Editing a nanobody against a cyanovirin-N domain

A phenylalanine, followed by two glycines and a second phenylalanine, is the landmark of this site on a bacterial cyanovirin-N domain-containing protein. The binder is a nanobody of 112 residues.

The target sequence is: MKRNCWLLICVCALLASSAFGQDKCSVRTTHARYGTTCQGFVSTGAGQPLAPFTLLGTCTGDASGFFTCQGTQSFGGFVVPAVDAGQSTVNPDCTGQITYNQGTPSELDINFLVLNDGKELRGMLQNSGSAVQCDLIRMDKDPN

The starting nanobody is: EVQLVESGGGLVQAGGSLRLSCVASGINISNNLMAWYRQPPGNERDWVATIVGDIIFYADSVKGRFTVSRDNAKNTLYLQMNSLEPEDTATYYCWDQRYQIWGQGTLVTVSS

Computed backbone of the complex, before any changes:
């Protein structure tokens, strides 16, 4: 048996763990109020035509990573209220995920990046058949 | 009190038609994003159709057979179901996005 190959694998694994062990981002990094825009195209079912989509609102992330959002959204030019809430996770490598409105028809799954120490978030809708990107720009230093 | 109440379900033969109603009380549903869902026996709830303003989206399985409409004066959402098939057997639910509420459901049974 070639035991020397296992020592090299272990060293690589330790280096990777050290790189991910730095606590650069967490749910506290997104403890802020954000101006939020989204744009793209949404699907409401397989084989349906995509509708143009835009959103303008504000989102507040609390110290535990829970987000509450309110504003307006447009589906093909029809503007209705937008109210979304959900729990996020944020990894030390500054990637994150959020599920808004879990268990409802308004459920949205978003992967996002935490940029500039939480001053900017960039997200993309993960629902199949949709193409929506969101930008969140910090409006204040810290929400109370 | 705020609620949605579905009605119009029943037993119908394949090829038949039914019209479901969803009456809202305590809220105004005009122009809201609303949807119809159905839950077949022993299965998860499936999306049927969504209305937002004048735009309506349909699941492929019902497109061309089902029609959604809304009567703002009666505060009521409708689902007209034509050319019914046994696979359409389910409890049908309406949902309002603005208030995040479900109706109690109405059972539709389609016999072969």
């Amino acid at each position: 048996m070639k035991r020397n190959c296992w020592l090299l694998i272990c060293v690589c694994a330790l280096l990777a763990s050290s790189a991910f062990g730095q606590d650069k981002c967490s749910v506290r990094t997104t403890h802020a109020r954000y101006g939020t825009t989204c744009q793209g195209f949404v699907s409401t079912g397989a084989g349906q035509p995509l509708a143009p989509f835009t959103l303008l609102g504000t989102c507040t992330g609390d110290a535990s990573g829970f987000f509450t959002c309110q504003g307006t959204q447009s589906f093909g030019g029809f503007v209705v209220p937008a109210v979304d809430a959900g729990q996020s996770t944020v990894n030390p490598d500054c990637t994150g995920q959020i599920t808004y409105n879990q268990g409802t028809p308004s459920e949205l799954d978003i992967n996002f990046l935490v940029l500039n120490d939480g001053k900017e978030l960039r997200g993309m809708l993960q629902n199949s058949g949709s193409a929506v990107q969101c930008d969140l720009i910090r409006m204040d230093k810290d929400p109370n | 009190e705020v609620q949605l109440v579905e009605s119009g379900g029943g037993l119908v033969q394949a090829g038949g038609s039914l019209r479901l109603s969803c009456v809202a009380s305590g809220i105004n549903i005009s122009n809201n994003l609303m949807a119809w869902y159905r839950q077949p026996p022993g299965n998860e709830r499936d999306w049927v159709a969504t209305i937002v303003g004048d735009i309506i989206f349909y699941a492929d399985s019902v497109k061309g057979r089902f029609t959604v409409s809304r009567d703002n004066a009666k505060n009521t959402l409708y689902l007209q179901m034509n050319s019914l098939e046994p696979e359409d057997t389910a409890t049908y639910y309406c949902w309002d996005q603005r208030y995040q509420i479900w109706g109690q459901g109405t059972l539709v049974t389609v016999s072969s």

All effects on binding described here are computed from predicted structures, and none is measured in a laboratory. Residues are numbered sequentially along each chain, rather than by an antibody scheme. Each step edits the working design, meaning the best so far, and is compared with it. At the outset, the nanobody cannot be placed reliably on the target.

1. The edits Y58R in CDR2 and Q97V in CDR3 are together expected to hurt. Neither this variant nor the starting design has a dependable position on the target, so there are no contacts to explain the result. Both edits are dropped.

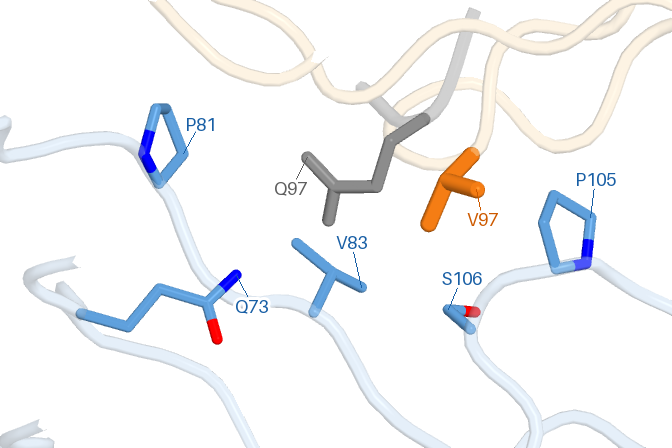
Q97V is shown with the old side chain in gray, the new one in orange, and target residues Q73, P81, V83, P105 and S106 in blue. Here and below, any dashes link polar atoms that lie close in one sampled model; a bond that most other predictions lack is treated as absent in the text.

2. Pairing G53A with Y58S, both in CDR2, is also expected to hurt. One edit adds a methyl group and the other removes an aromatic ring, but the binding mode remains too uncertain to say which matters. The starting sequence is still the working design.

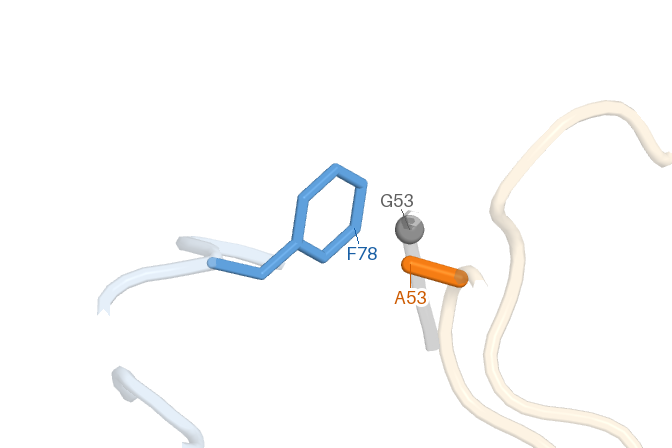
G53A is shown with target residue F78.

3. F57N in CDR2 and R98Q in CDR3 come next, and the pair is expected to help greatly. The complex now has a credible arrangement: binder N57 hydrogen-bonds to target T44 and rests against target Q48, while binder Q98 lies against target P81. A small amide plausibly suits those polar loop residues better than a phenyl ring, although the gain cannot be assigned to either edit alone. Both are carried forward.

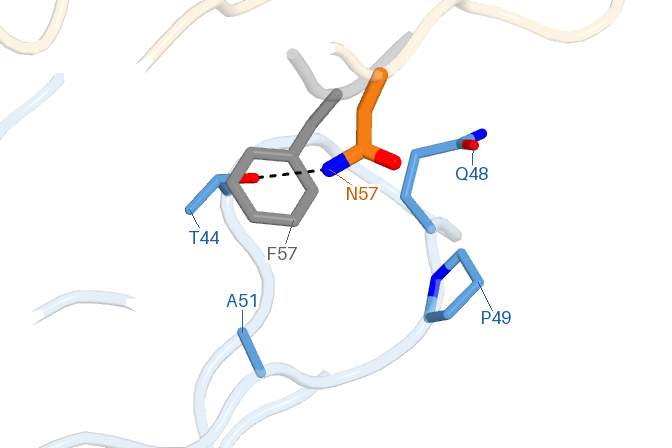
F57N is shown with target residues T44, Q48, P49 and A51.

4. On its own, Q97D in CDR3 is expected to help. The glutamine hydrogen-bonds to the backbone of target P81, whereas the aspartate bonds to target Q73 and S106. Binder W95 also gains a hydrogen bond to target S106. The shorter carboxylate seems well placed to accept bonds from these polar groups, and D97 joins the working design.

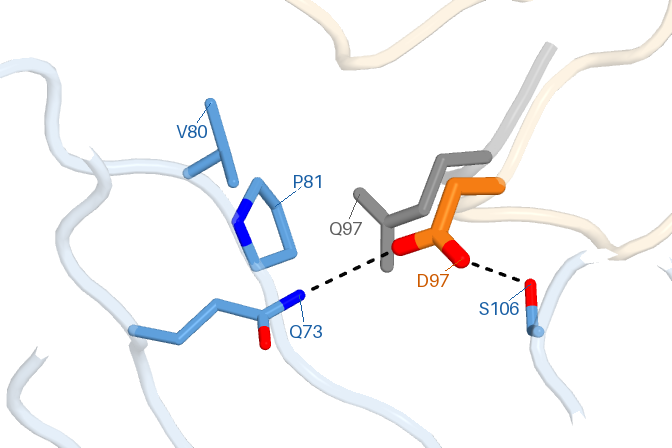
Q97D is shown with target residues Q73, V80, P81 and S106.

5. Combining N32E in CDR1 with Y58L in CDR2 is expected to help. The contacts do little to explain why. Binder N32 only grazes target V80 and P81, and E32 grazes just V80. Leucine keeps the backbone hydrogen bond that tyrosine makes to target Q48, and binder W95 loses its bond to target S106. Both edits are kept, with their separate contributions unknown.

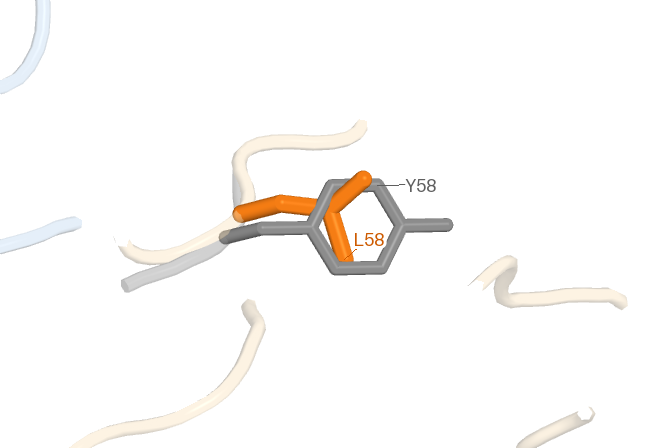
Y58L is shown with no target residue close enough to be drawn.

6. With N57H and D97Q, the change is expected to hurt badly. In the working design, N57 hydrogen-bonds to target T44, and D97 to target Q73 and S106; the variant can no longer be placed with confidence. Undoing step 4 probably accounts for some of the loss, but the histidine's share is unknown. Neither edit is kept.

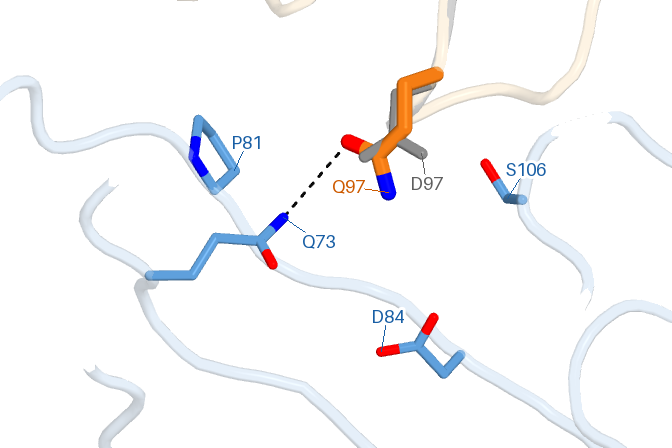
D97Q is shown with target residues Q73, P81, D84 and S106.

7. This step makes L33F in CDR1 and W95Q in CDR3, and is expected to hurt severely. Beforehand, binder L33 sits against target F75, and binder W95 covers target T104 and P105. Afterwards, no reliable binding mode emerges. Losing the broad tryptophan ring or crowding position 33 could each be responsible. The working design keeps L33 and W95.

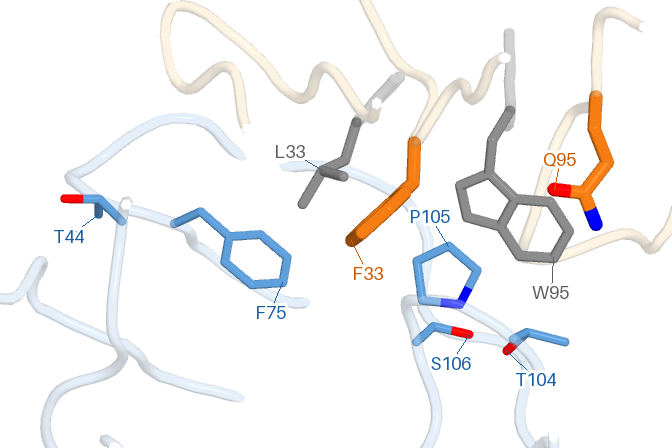
L33F and W95Q are shown with target residues T44, F75, T104, P105 and S106.

8. L33F, now paired with I55Q in CDR2, is again expected to hurt greatly. Phenylalanine still meets target F75, as leucine does. However, binder I55 nestles against target G76 and F78, while Q55 only brushes target T44, A51, F75 and F78. This suggests a loss of hydrophobic packing, though L33F may contribute too. Both edits are discarded.

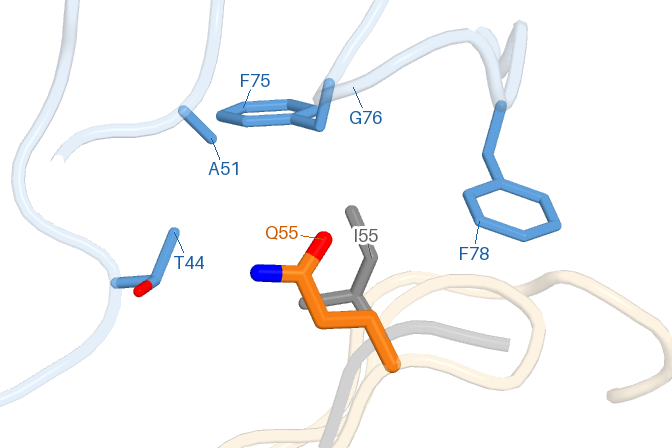
I55Q is shown with target residues T44, A51, F75, G76 and F78.

9. The single edit L58W is expected to hurt substantially. The backbone hydrogen bond to target Q48 disappears, and tryptophan finds no lasting contact. Binder W47 loses its packing against target G45 and Q48, and binder T50 loses its bond to the backbone of target T44. New contacts from binder I55 to target T44 and F75, and from binder N57 to the backbone of target S43, do not compensate. The bulky ring appears to shift how CDR2 meets this loop, and L58 stays.

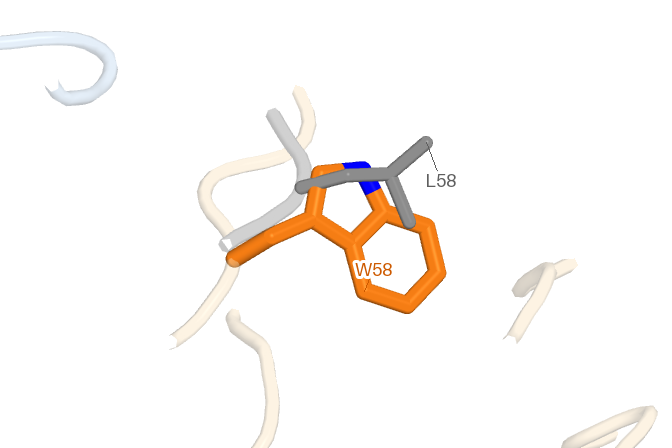
L58W is shown with no target residue near enough to be drawn.

10. Together, L58G and Q100F in CDR3 are expected to hurt heavily. Binder F100 contacts target V83, N101 and S106 but lacks the glutamine's hydrogen bond to N101. Glycine loses the backbone bond to target Q48, and binder W47 and T50 lose the same contacts as in step 9. Meanwhile, binder I55 gains target F75, and binder N57 packs against target T44 and bonds to the backbone of target G45. Glycine's flexibility may unsettle this region, but its effect is not isolated. The working design is unchanged.

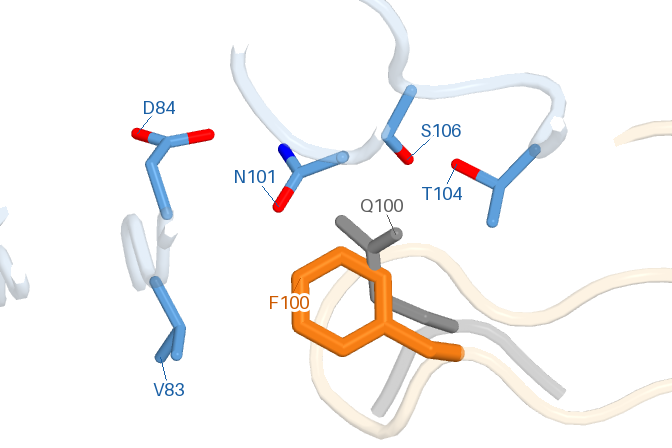
Q100F is shown with target residues V83, D84, N101, T104 and S106.

11. D97K reverses a charge in CDR3 and is expected to hurt sharply. Lysine keeps a hydrogen bond to target S106 but loses the one to target Q73, and the packing of binder W95 moves from target T104 to S106. Since glutamine also misses Q73, this position seems to prefer a short acidic side chain to a longer neutral or positive one. D97 is retained.

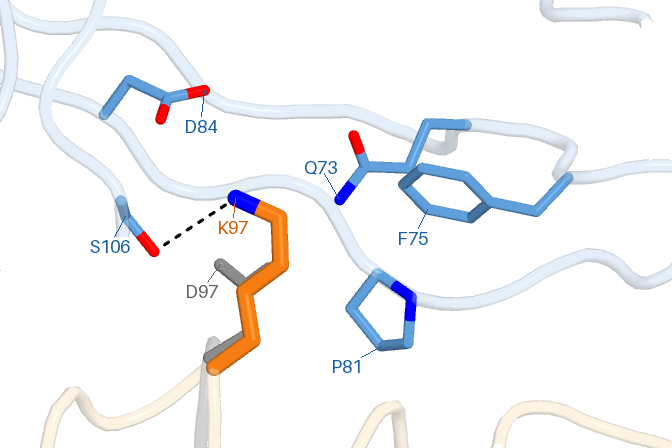
D97K is shown with target residues Q73, F75, P81, D84 and S106.

12. Taken alone, N57L is expected to hurt a great deal. Leucine touches target T44 but cannot make the asparagine's hydrogen bond, and it loses contact with target Q48. Binder W47 also comes away from target G45 and Q48, and binder T50 no longer bonds to the backbone of target T44. As the two side chains are similar in size, polarity is the likely difference. N57 remains.

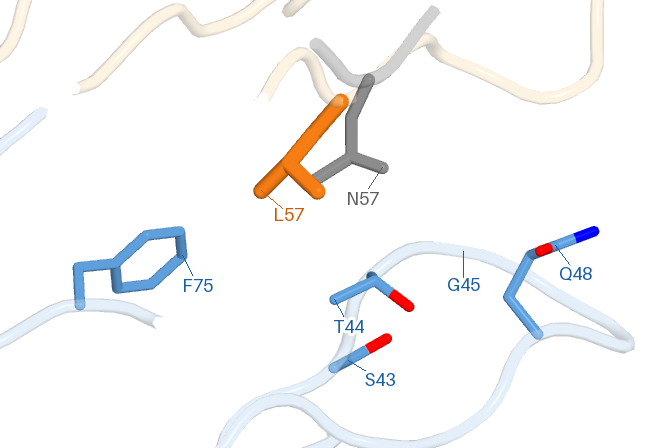
N57L is shown with target residues S43, T44, G45, Q48 and F75.

13. Q100K puts a positive charge in CDR3 and is expected to help. Glutamine hydrogen-bonds to target N101 and lies against it. Lysine gives up that bond, but forms a salt bridge with target D84, bonds to the backbone of target V83, and runs alongside target N101 and S106. Binder W95 regains its bond to target S106. A long side chain with a positive tip appears to suit the site's only acidic residue, and K100 enters the working design.

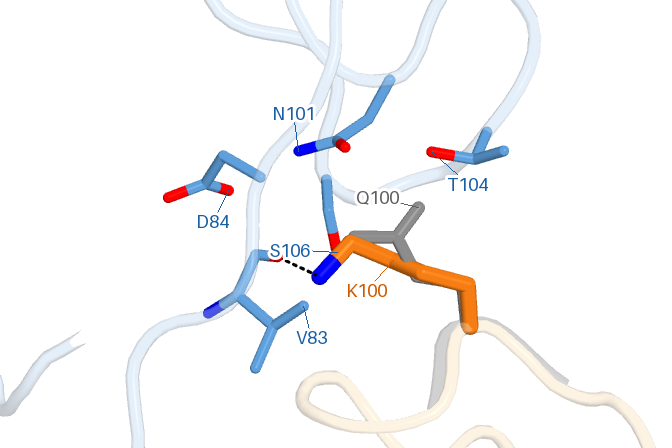
Q100K is shown with target residues V83, D84, N101, T104 and S106.

14. Repeated with K100 in place, N57L is expected to hurt, though by a smaller margin than in step 12. Leucine contacts target T44 and F75, replacing the asparagine's bond to T44 and packing against Q48. Binder W47 loses target G45, and binder T50 loses both its bond and its packing with target T44. This again points to a polar role for N57, which is kept.

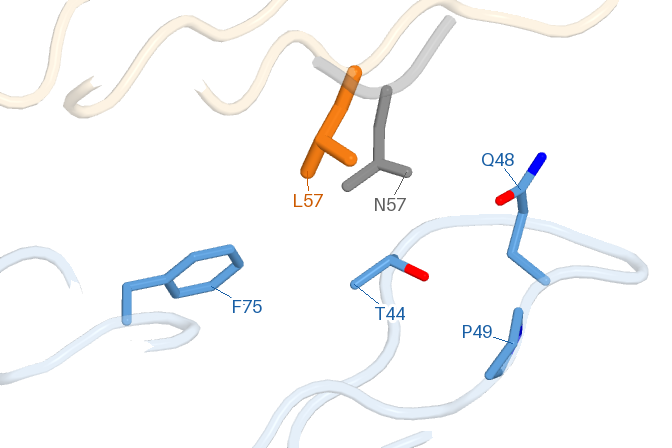
N57L is shown with target residues T44, Q48, P49 and F75.

15. The combination of L58F and Q98D is expected to hurt. Binder F58 preserves the backbone hydrogen bond to target Q48, and binder D98 rests on target P81 as the glutamine does, so the contacts leave the loss unexplained. Neither edit is adopted.

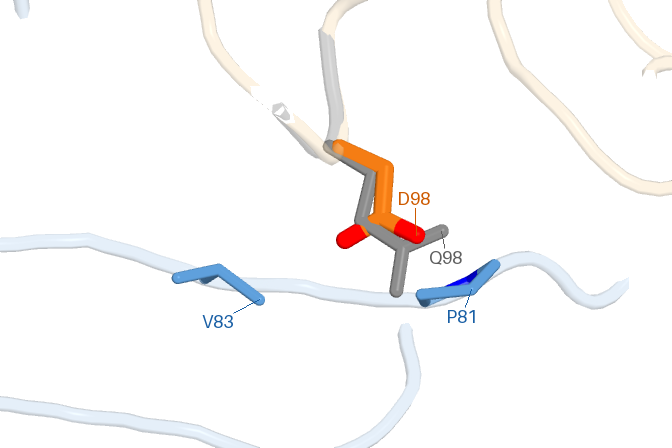
Q98D is shown with target residues P81 and V83.

The best design overall is the working design from step 13, carrying N32E, F57N, Y58L, Q97D, R98Q and Q100K. It is predicted to bind far better than the start, and its interface is modelled with confidence.

Its sequence is: EVQLVESGGGLVQAGGSLRLSCVASGINISNELMAWYRQPPGNERDWVATIVGDIINLADSVKGRFTVSRDNAKNTLYLQMNSLEPEDTATYYCWDDQYKIWGQGTLVTVSS

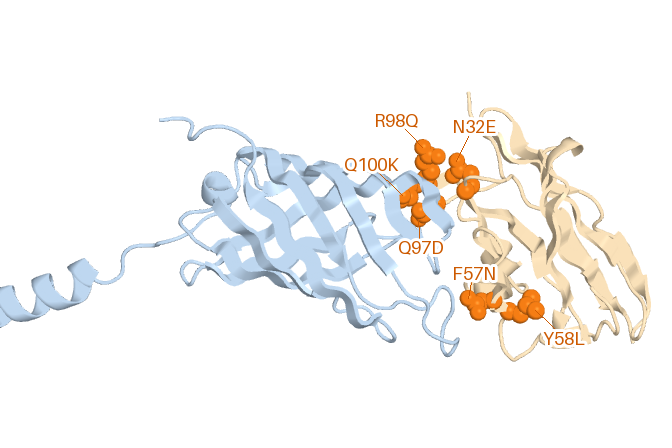
The whole final complex is shown with the target in pale blue, the binder in pale orange, and the side chains that differ from the start as orange spheres.

Along the target loop from T44 to Q48, the predictions favor a small polar side chain at binder position 57, with asparagine preferred to leucine. Binder W47 and T50 grip the same loop, and framework residues D60 and K63 hydrogen-bond to target Q48. Binder position 58 contributes through its backbone. Leucine, tyrosine and phenylalanine all preserve that bond, and leucine appears in the best design.

Over target F75, F78 and V80, the favored surface is largely aliphatic, supplied by binder L33, V52 and I55, with binder D54 also against F78. Target P105 is met by the aromatic rings of binder Y37, W95 and W102, and target P81 by binder Q98. In CDR3, single edits support a short acid at position 97 for target Q73 and S106, and a lysine at position 100 for target D84 and the backbone of V83.

The predictions argue directly against leucine at binder position 57, tryptophan at 58 and lysine at 97. More tentatively, because these edits come only in pairs, they disfavor phenylalanine at 33, glutamine at 55 or 95, and glycine at 58. Overall, they favor a binder that covers the target's hydrophobic residues while preserving the hydrogen bonds around them.